Designing an antibody against a winged helix-turn-helix protein

The target is a winged helix-turn-helix domain-containing protein from Actinomycetes, possibly a single domain of it: MRTKAPALFPVFRSGAVARILALLCLHPTEQYSLADISRLTDVPSGTVHREVSRLVGADILDETYVGRTRLVRMNRDHPAADPLTRLVEVVLGPATIIGEEFSQISGAVKVLIFGSWAARHHGEAGHQPHDVDVLVVGDVRRTEMYKAADRSQDRLGIDVNPTMRSLAEWEDGSDRLVSEIKARPWLDVTPALEET

The starting antibody Fv, numbered sequentially along its heavy (H:) and light (L:) chains, is: VH: QVQLQQSGPELVRPGVSVKISCKGSGYTFTDFNMHWVKQSHAKSLEWIGVFYPEEGETNYNQKFKGRATMTVDKSSSTAYMELARLTSEDSAIYYCARNSFFFIFIFSMAYWGQGTSVTVSS VL: DIVLTQSPASLAVSLGQRATISCRASESDSRLIKKKFNWFQQKPGQPPKLLISAASNRESGVPARFIGSGSGTDFSLNIHPVEEDDTAMYFCQQSFSDSKTFGGGTKLEIK

Predicted complex (target, then binder):
């Protein structure tokens, strides 16, 4: 029996491994240099080198070279690739998956996660969230919002509770829900990375 | 709930060292990286470095390499920064700061200690 | 090191008007610098407070009147409408390079 509070992501052997796998599993068609992995995951470069080499050695990651630059990506042919990606999606993926699914809605200008999920992932103590609360900001159709929530739930395996507000309601701050969201932890998950 | 509590003000003479503490509470200390930042009287902010508590590694701003030493005590959830060979130009407020939560593309210094004033006088 | 050139150094704005603070990064673009670009507010006697991460992502508790924008090497913080509580120093900051850097700061005052 242990007397200390567990680490935030106890199923991974380290936070560094969790962050590296989250990057690679959630972007399985992308390949990265070790320097970019270090920058994107906030993991020191020495640790990235060791952990990536271990994962390549286990055939979990593929490597290629462009000149002298080592590029790595998820080995999608590995038998553990799908189970590992599923685990990462459930534990670490809500921000990426919800951002992806909800930002495709015509008229959406901002997508954010709020409530207990956002609070936990800002470091607040408490029970594991049973669901993810999502606000989509924009002039969006209700049916498209619910479709995005359903696709997100299918991918995440947890409940996704969508709500919509206009940009004016979000900016004005007089709406009760918007006021409550802004007063507590929330995370803007609108995709910022450019696609290739 | 996340709190970073720093040690109190220091008044020291030139040429000596100072060691500042920063105790983290309300979170799992090793899950987050600890930065140190200097704020001079001109109000400018300078990044000193980062300590990676889980990995036990450091990265220093070149300006402070060789003079600053960052360490942690995991059992007390306390980070330390020692600055050696102080001059009057080291008189400043020194902050510890923890990165934001684990969002893989956004790791920003979201939580700050209250600051430790260091005065170097002759 | 990436040098952040912040302007203006001082800004006096009437209550209810717009304040605009600019920050330019010295390095040529990486598509990733925007993800590591931040804005901080510092009120007298307090530590810096993270306002904006990833160039445009408002942190929890930050009012909607704070709007960060930009891409490439050019970034800005807009405050509209300016309120009494906004009297502070403002800093841009980048964490893309191994050596993190801050802009020189902008003092915002209400006229």
């Amino acid at each position: 029996m242990r007397t200390k509070a567990p680490a935030l992501f106890p199923v991974f052997r380290s936070g560094a491994v969790a962050r590296i796998l989250a990057l690679l599993c959630l972007h399985p068609t992308e390949q990265y240099s070790l320097a970019d992995i270090s920058r994107l995951t906030d993991v020191p470069s020495g640790t990235v080198h060791r952990e990536v080499s271990r994962l390549v050695g286990a055939d979990i990651l593929d490597e290629t070279y462009v000149g002298r630059t080592r590029l790595v990506r998820m080995n999608r042919d590995h038998p553990a690739a799908d189970p590992l990606t599923r685990l990462v999606e459930v534990v670490l993926g809500p921000a990426t998956i919800i951002g992806e699914e909800f930002s495709q809605i015509s008229g959406a200008v901002k997508v954010l996660i709020f409530g207990s999920w956002a609070a936990r992932h800002h470091g607040e103590a408490g029970h594991q969230p049973h669901d993810v609360d999502v606000l989509v900001v924009g002039d969006v159709r209700r049916t498209e919002m619910y479709k995005a929530a359903d696709r997100s739930q299918d991918r995440l395996g947890i409940d996704v509770n969508p709500t919509m507000r206009s940009l004016a309601e979000w900016e004005d701050g007089s709406d009760r829900l918007v006021s409550e969201i802004k007063a507590r932890p929330w995370l803007d998950v609108t995709p910022a990375l450019e696609e290739t | 709930q996340v709190q970073l509590q720093q040690s109190g003000p220091e008044l020291v003479r030139p040429g000596v060292s100072v060691k500042i503490s920063c105790k983290g509470s309300g979170y799992t200390f090793t899950d987050f990286n600890m930065h140190w930042v200097k704020q001079s009287h001109a109000k400018s902010l300078e990044w000193i470095g980062v300590f990676y508590p889980e990995e036990g590694e450091t990265n220093y701003n070149q300006k402070f390499k060789g003079r600053a030493t960052m360490t942690v005590d995991k059992s007390s959830s306390t980070a330390y920064m020692e600055l050696a060979r102080l001059t009057s130009e080291d008189s400043a407020i020194y902050y510890c700061a923890r990165n934001s939560f684990f969002f893989i593309f956004i790791f920003s210094m979201a939580y700050w200690g209250q600051g430790t004033s260091v005065t170097v006088s002759s | 090191d990436i040098v952040l050139t912040q302007s203006p150094a001082s800004l006096a704005v009437s209550l209810g008007q717009r304040a605009t603070i600019s920050c330019r990064a010295s390095e040529s673009d990486s598509r990733l610098i925007k993800k590591k670009f931040n804005w901080f507010q510092q009120k007298p006697g307090q530590p810096p407070k993270l306002l904006i991460s990833a160039a445009s992502n408002r942190e929890s508790g930050v009012p909607a009147r704070f709007i960060g924008s930009g891409s490439g090497t050019d970034f800005s913080l807009n405050i509209h409408p300016v309120e009494e509580d906004d009297t502070a120093m403002y800093f841009c900051q980048q964490s893309f390079s191994d050596s993190k850097t801050f802009g020189g700061g902008t003092k915002l005052e209400i006229k």

All structures and effects on binding here are a computer model's informed guesses, and none has been measured.

The first trial is H:Glu55Ser/H:Phe101Leu/H:Phe105Leu. H:Glu55 forms a salt bridge with target Arg19 and lies against Pro44 and Thr47 (residues without a prefix are the target's). H:Phe101 contacts His121 and His122, and H:Phe105 contacts Leu23, His27, Leu40 and Leu193. The binder is predicted to be on par with the starting design, which remains the current lead. The salt bridge disappears and H:Leu105 keeps only Leu23, but H:Leu101 and H:Ile104 both reach Leu187, so gains may offset losses.

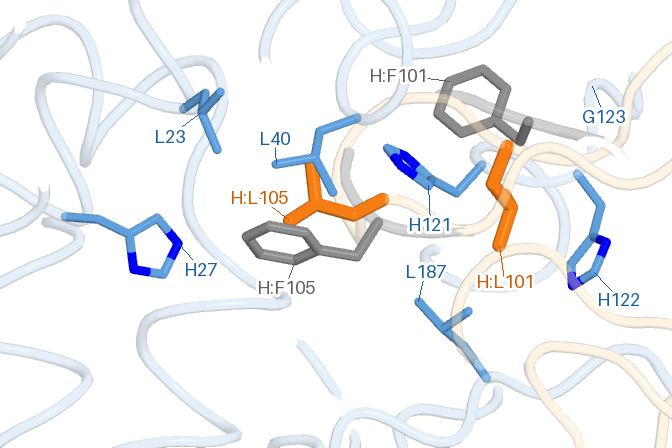
H:Phe101Leu and H:Phe105Leu near target Leu23, Leu40, His121 and His122, with old side chains gray, new ones orange and target residues blue. Dashes in these pictures mark polar contacts in a single prediction; the text counts only contacts that most of the models share.

The second trial, L:Phe96Tyr, alters a CDR-L3 ring that rests on Arg39. The modelled complex appears more stable, and this becomes the current lead. The tyrosine keeps the packing and adds a hydrogen bond through its backbone, while H:Phe105 picks up Ala22. Since the bond does not use the new hydroxyl, the benefit may come from a subtle repositioning of the loop.

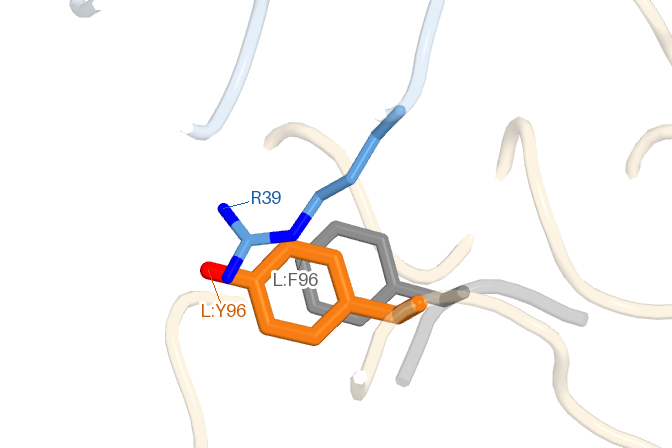
L:Phe96Tyr beside target Arg39.

The third trial is H:Phe101Tyr/H:Phe103Tyr/H:Ile104Leu/L:Asn57Arg. In CDR-H3, H:Phe101 touches His121, H:Phe103 touches Leu187 and Val189, and H:Ile104 has no steady partner. L:Asn57 grazes Asp188. This binder is predicted to outperform the current lead, and all four changes are carried forward. H:Tyr101 hydrogen-bonds to His121, H:Tyr103 adds Ala95, and H:Leu104 settles against Thr96 and Val189. L:Arg57 forms a salt bridge with Asp188 and hydrogen-bonds to the backbone of Asp188 and Thr190. Fuller packing and complementary charge both plausibly help, but their shares cannot be separated.

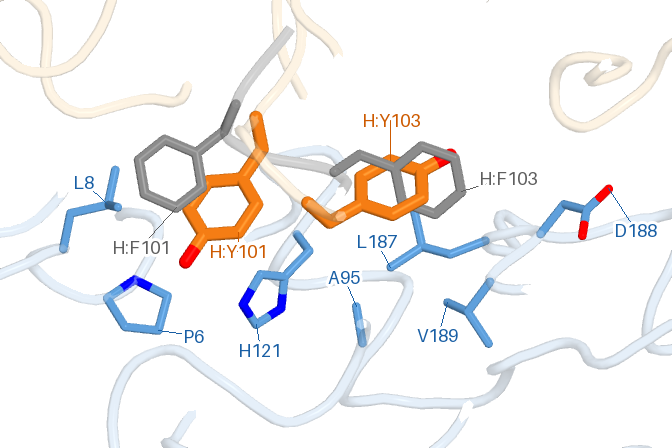
H:Phe103Tyr and H:Phe101Tyr with target Ala95, His121, Leu187 and Val189.

The fourth trial, H:Phe107Met, replaces a CDR-H3 ring lying across Arg19, Leu40, Thr41 and Asp42. Predicted binding is impaired, and the change is dropped. Methionine retains only Asp42, and H:Phe105 loses Leu40, although some contacts form elsewhere. A broad, rigid ring probably spans this surface better than a slender, flexible chain.

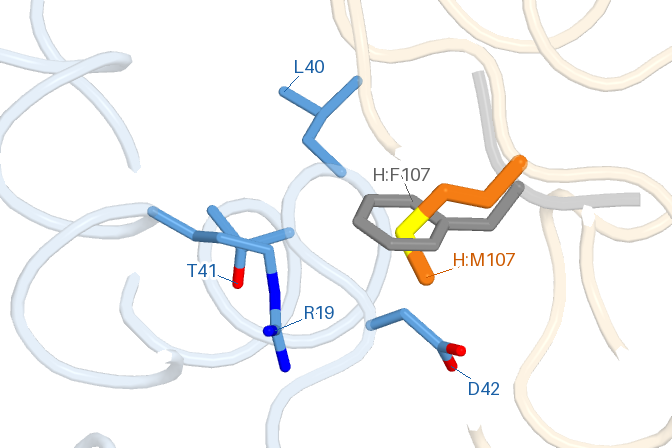
H:Phe107Met with target Arg19, Leu40, Thr41 and Asp42.

The fifth trial is H:Phe32His/H:Ser100Glu/L:Leu32Tyr. Neither heavy-chain residue has a steady contact, while L:Leu32 sits on Asp36 and Leu40. Computed binding holds, so the current lead stays. The new heavy-chain residues also lack partners, and L:Tyr32 adds target Tyr32. The pose shifts, bringing H:Tyr101 to Asp42 but breaking the bonds from H:Glu54 to the backbone of Gly15 and Ala16. The exchange seems to be about even.

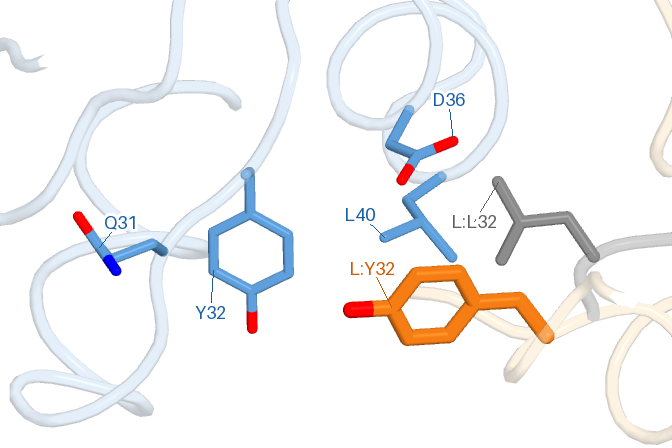
L:Leu32Tyr with target Tyr32, Asp36 and Leu40.

The sixth trial is L:Lys34Asn/L:Lys36His/L:Asp98Lys. L:Lys34 brushes Glu194, L:Lys36 lies against Arg39 and hydrogen-bonds to its backbone, and L:Asp98 has no steady contact. The binder is predicted to be tighter and becomes the current lead. L:His36 keeps the packing without the bond, L:Asn34 and L:Lys98 only skim Glu195 and Ser45 respectively, and L:Lys35 gains Leu40. These contacts hardly explain the result, though less positive charge beside Arg39 may help.

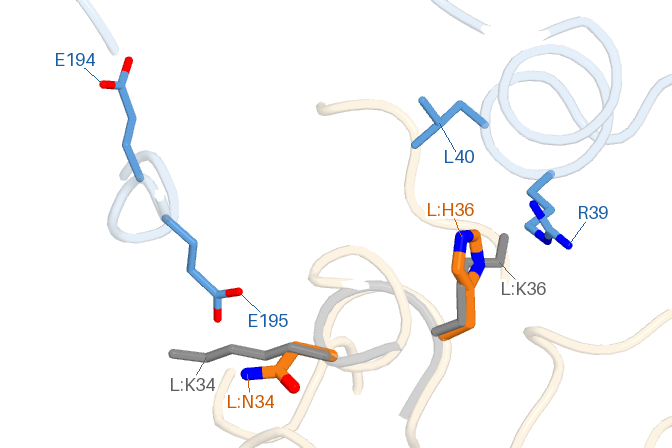
L:Lys36His and L:Lys34Asn near target Arg39, Leu40, Glu194 and Glu195.

The seventh trial, H:Tyr52Ile, concerns a CDR-H2 ring set against Pro44. The modelled complex appears far less stable, and the tyrosine is kept. Isoleucine still touches Pro44, but H:Asn33 loses its bond to the Asp42 backbone, and H:Glu55 leaves Pro44 and Thr47. Aromatic faces pair well with proline, and this one may also hold its neighbours in position.

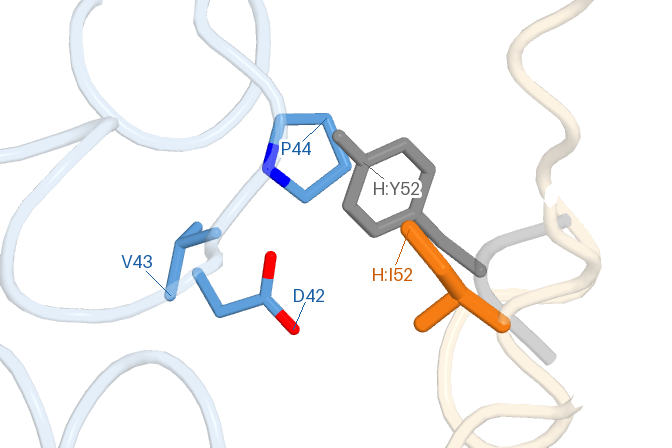
H:Tyr52Ile with target Asp42, Val43 and Pro44.

The eighth trial is L:Ser60Arg. The serine nestles against Trp186, hydrogen-bonding to its backbone and side chain. The variant is predicted to underperform the current lead and is set aside. Arginine touches Pro185 instead, and H:Tyr111 loses its bond to the His122 backbone. The site probably suits a short hydroxyl-bearing side chain that can bond at close range.

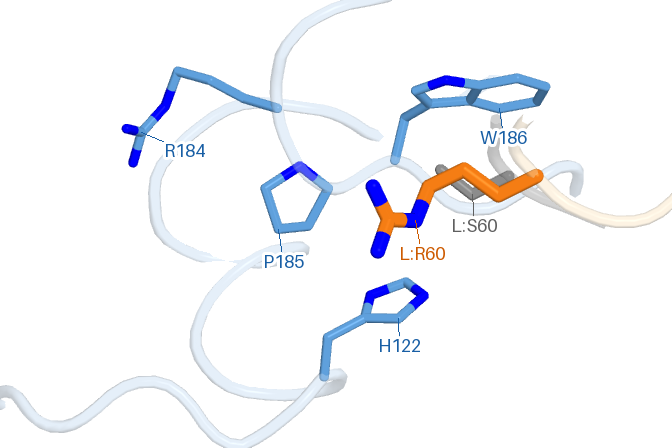
L:Ser60Arg with target His122, Pro185 and Trp186.

The ninth trial is H:Gly26Phe/H:Tyr52Leu/L:Ser60Thr. H:Gly26 is in faint contact with Gly123, H:Tyr52 rests on Pro44, and L:Ser60 bonds to Trp186. Predicted binding is severely impaired, and nothing is kept. H:Phe26 reaches Arg2, and L:Thr60 preserves the packing and the backbone bond to Trp186, though not the side-chain bond. H:Leu52 touches Pro44, but H:Glu55 again leaves Pro44 and Thr47. The resemblance to H:Tyr52Ile makes the lost ring the main suspect, without clearing the other changes.

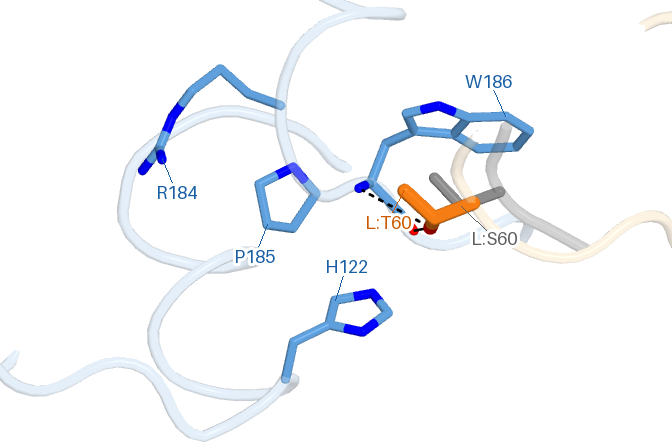
L:Ser60Thr with target Pro185 and Trp186.

The tenth trial, H:Phe105Met, alters a ring that now contacts Ala22, Leu23, Leu26, His27 and Leu40. Computed binding worsens, so the phenylalanine stays. Methionine keeps only Leu23 and Leu40, while H:Glu55 regains its salt bridge with Arg19. The ring probably fills this largely hydrophobic patch better. Leucine here also shed contacts in the first trial, where accompanying changes on a different background may have masked the cost.

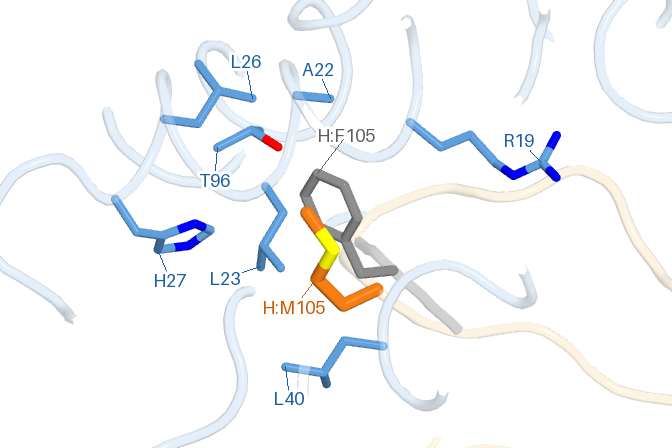
H:Phe105Met with target Ala22, Leu23, Leu26, His27 and Leu40.

The eleventh trial is H:Gly26Leu/H:Asp31Thr/H:Asn33Ser. H:Gly26 skims Gly123, H:Asp31 skims Pro6, Ala7 and Leu8, and H:Asn33 hydrogen-bonds to the backbone and side chain of Asp42. The binder is predicted to be on par with the current lead, which stands. The first two positions remain peripheral. H:Ser33 keeps the side-chain bond and H:Tyr52 gains contact with Asp42, while H:Glu54 loses its bond to Ala16. Another small hydrogen-bond donor appears to be acceptable at H:33.

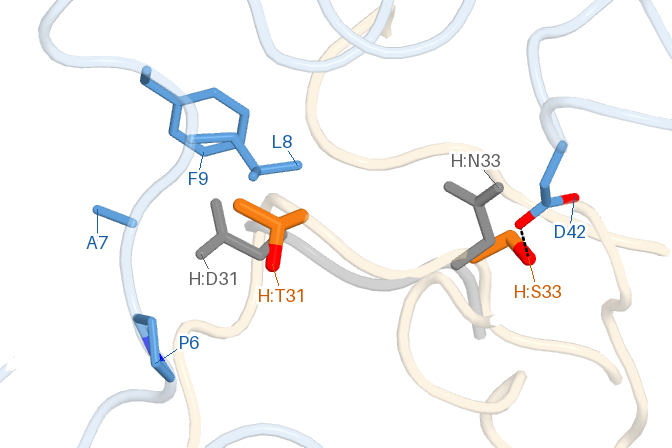
H:Asp31Thr and H:Asn33Ser with target Pro6, Ala7, Leu8 and Asp42.

The twelfth trial is H:Glu55Asp/H:Phe107Leu/L:Leu32Ile. H:Glu55 contacts Pro44 and Thr47, H:Phe107 covers Arg19 and Leu40 through Asp42, and L:Leu32 contacts Asp36 and Leu40. The modelled complex appears much less stable, and the changes are discarded. H:Asp55 hydrogen-bonds to Thr47, but H:Glu57 stops doing so. H:Leu107 keeps only Thr41 and Asp42, and L:Ile32 merely brushes Arg39. Withdrawing from Leu40 on both chains could explain the decline, consistent with H:Phe107Met.

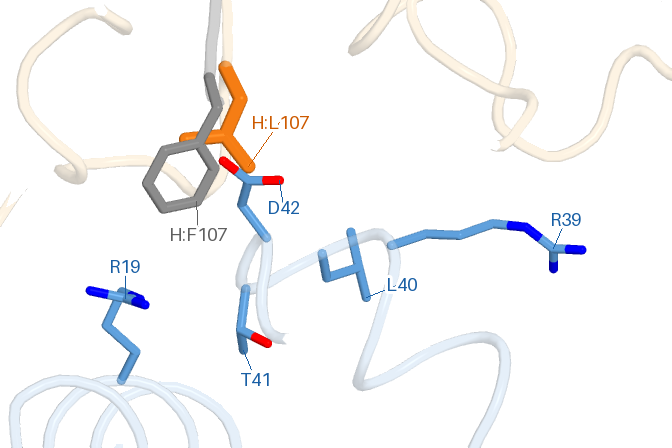
H:Phe107Leu with target Arg19, Leu40, Thr41 and Asp42.

The thirteenth trial is H:Glu54Asp/H:Tyr101Trp/L:Tyr96Phe. H:Glu54 lies against Ser14 and Gly15 and bonds to the backbone of Gly15 and Ala16. H:Tyr101 contacts Leu8 and His121, and L:Tyr96 contacts Arg39. This binder is predicted to underperform and is not adopted. H:Asp54 loses the backbone bonds, H:Trp101 bonds to His121 but leaves Leu8, and L:Phe96 keeps both its packing and its backbone bond. Aspartate may be too short to reach, although the set also undoes the favorable change of the second trial.

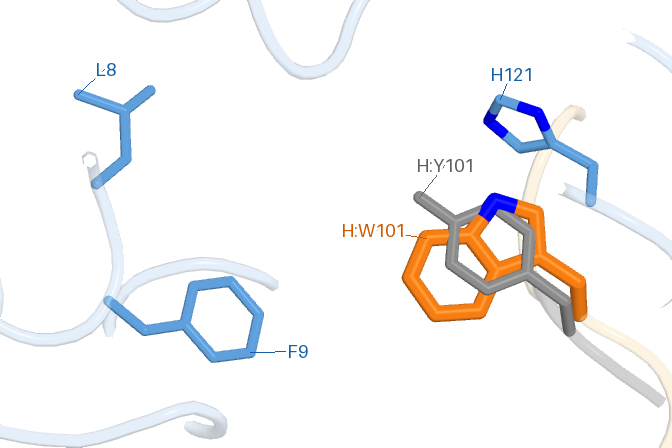
H:Tyr101Trp with target Leu8, Phe9 and His121.

The fourteenth trial is H:Tyr52Glu/H:Phe102Arg/L:Leu32Ile/L:Glu59Asp. H:Tyr52 rests on Pro44, H:Phe102 on Phe9 and Arg19, and L:Leu32 on Asp36 and Leu40, while L:Glu59 grazes Trp186. Predicted binding is greatly impaired, and the current lead is unchanged. The model cannot place this antibody reliably, so new contacts cannot be read. Exchanging two packed rings for charged groups, one of them an arginine near Arg19, is a plausible cause.

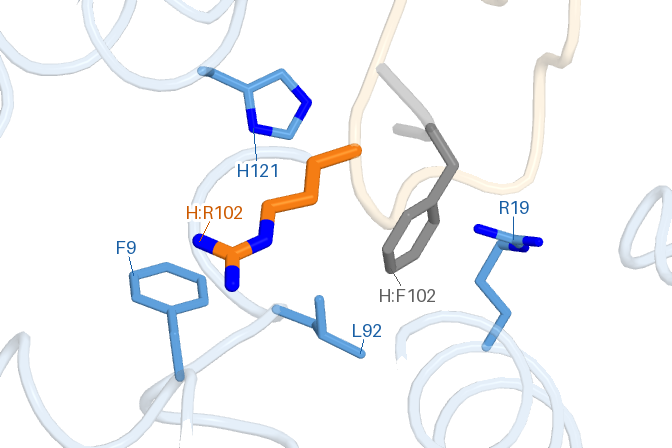
H:Phe102Arg with target Phe9, Arg19, Leu92 and His121.

The fifteenth trial is H:Asn99Asp/H:Tyr101Phe/H:Tyr103Phe/L:Tyr96Phe. H:Asn99 hydrogen-bonds to Asp42. H:Tyr101 contacts Leu8 and His121, H:Tyr103 contacts Ala95, Leu187 and Val189, and L:Tyr96 packs against and bonds to Arg39. Computed binding worsens sharply, and the set is rejected. The phenylalanines all still pack, though L:Phe96 loses its backbone bond. H:Asp99 now puts a negative charge beside Asp42, and H:Asn33 loses its bond to that residue's backbone. Repulsion is a likely contributor, but the three lost hydroxyls may matter too.

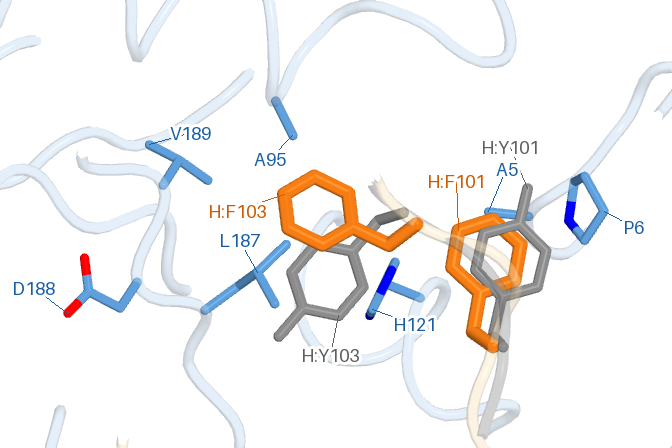
H:Tyr103Phe and H:Tyr101Phe with target Pro6, Ala95, His121, Leu187 and Val189.

The best design is the one from the sixth trial, carrying H:Phe101Tyr/H:Phe103Tyr/H:Ile104Leu and L:Lys34Asn/L:Lys36His/L:Asn57Arg/L:Phe96Tyr/L:Asp98Lys. It is predicted to bind far better than the start, with a confidently modelled interface.

Its sequence is: VH: QVQLQQSGPELVRPGVSVKISCKGSGYTFTDFNMHWVKQSHAKSLEWIGVFYPEEGETNYNQKFKGRATMTVDKSSSTAYMELARLTSEDSAIYYCARNSYFYLFIFSMAYWGQGTSVTVSS VL: DIVLTQSPASLAVSLGQRATISCRASESDSRLINKHFNWFQQKPGQPPKLLISAASRRESGVPARFIGSGSGTDFSLNIHPVEEDDTAMYFCQQSYSKSKTFGGGTKLEIK

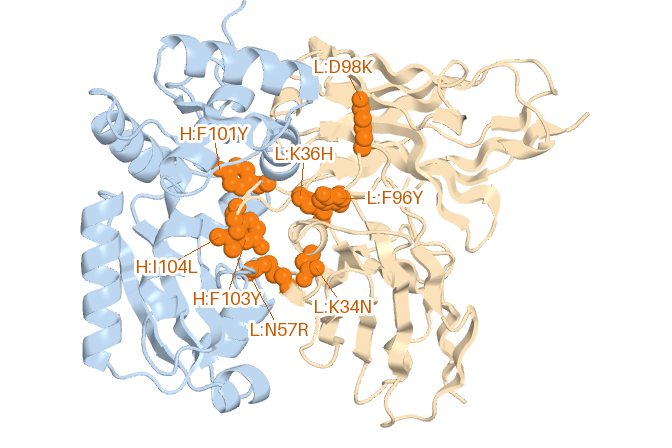
The final complex, with the target pale blue, the binder pale orange and side chains that differ from the start as orange spheres.

Against this target, the predictions favor aromatic rings at H:52 on Pro44, at H:107 across Arg19 and Leu40 through Asp42, and at H:105 in the patch around Leu23. They also favor tyrosine at L:96 against Arg39 and serine at L:60 against Trp186. Each of these preferences is supported by a single change.

Evidence from combined changes is less certain. It favors tyrosines at H:101 and H:103, leucine at H:104 and arginine at L:57, together covering His121, Ala95, Thr96 and Leu187 through Thr190, with the arginine pairing with Asp188. It also supports the light-chain set that includes histidine at L:36, a ring at H:102, glutamate at H:54 reaching the backbone of Gly15 and Ala16, and neutral hydrogen-bond donors at H:33 and H:99 facing Asp42.

The predictions disfavor aliphatic substitutes for the key rings, above all at H:52, and a long charged side chain at L:60. More tentatively, they argue against charged groups in place of packed rings and against an acid beside Asp42.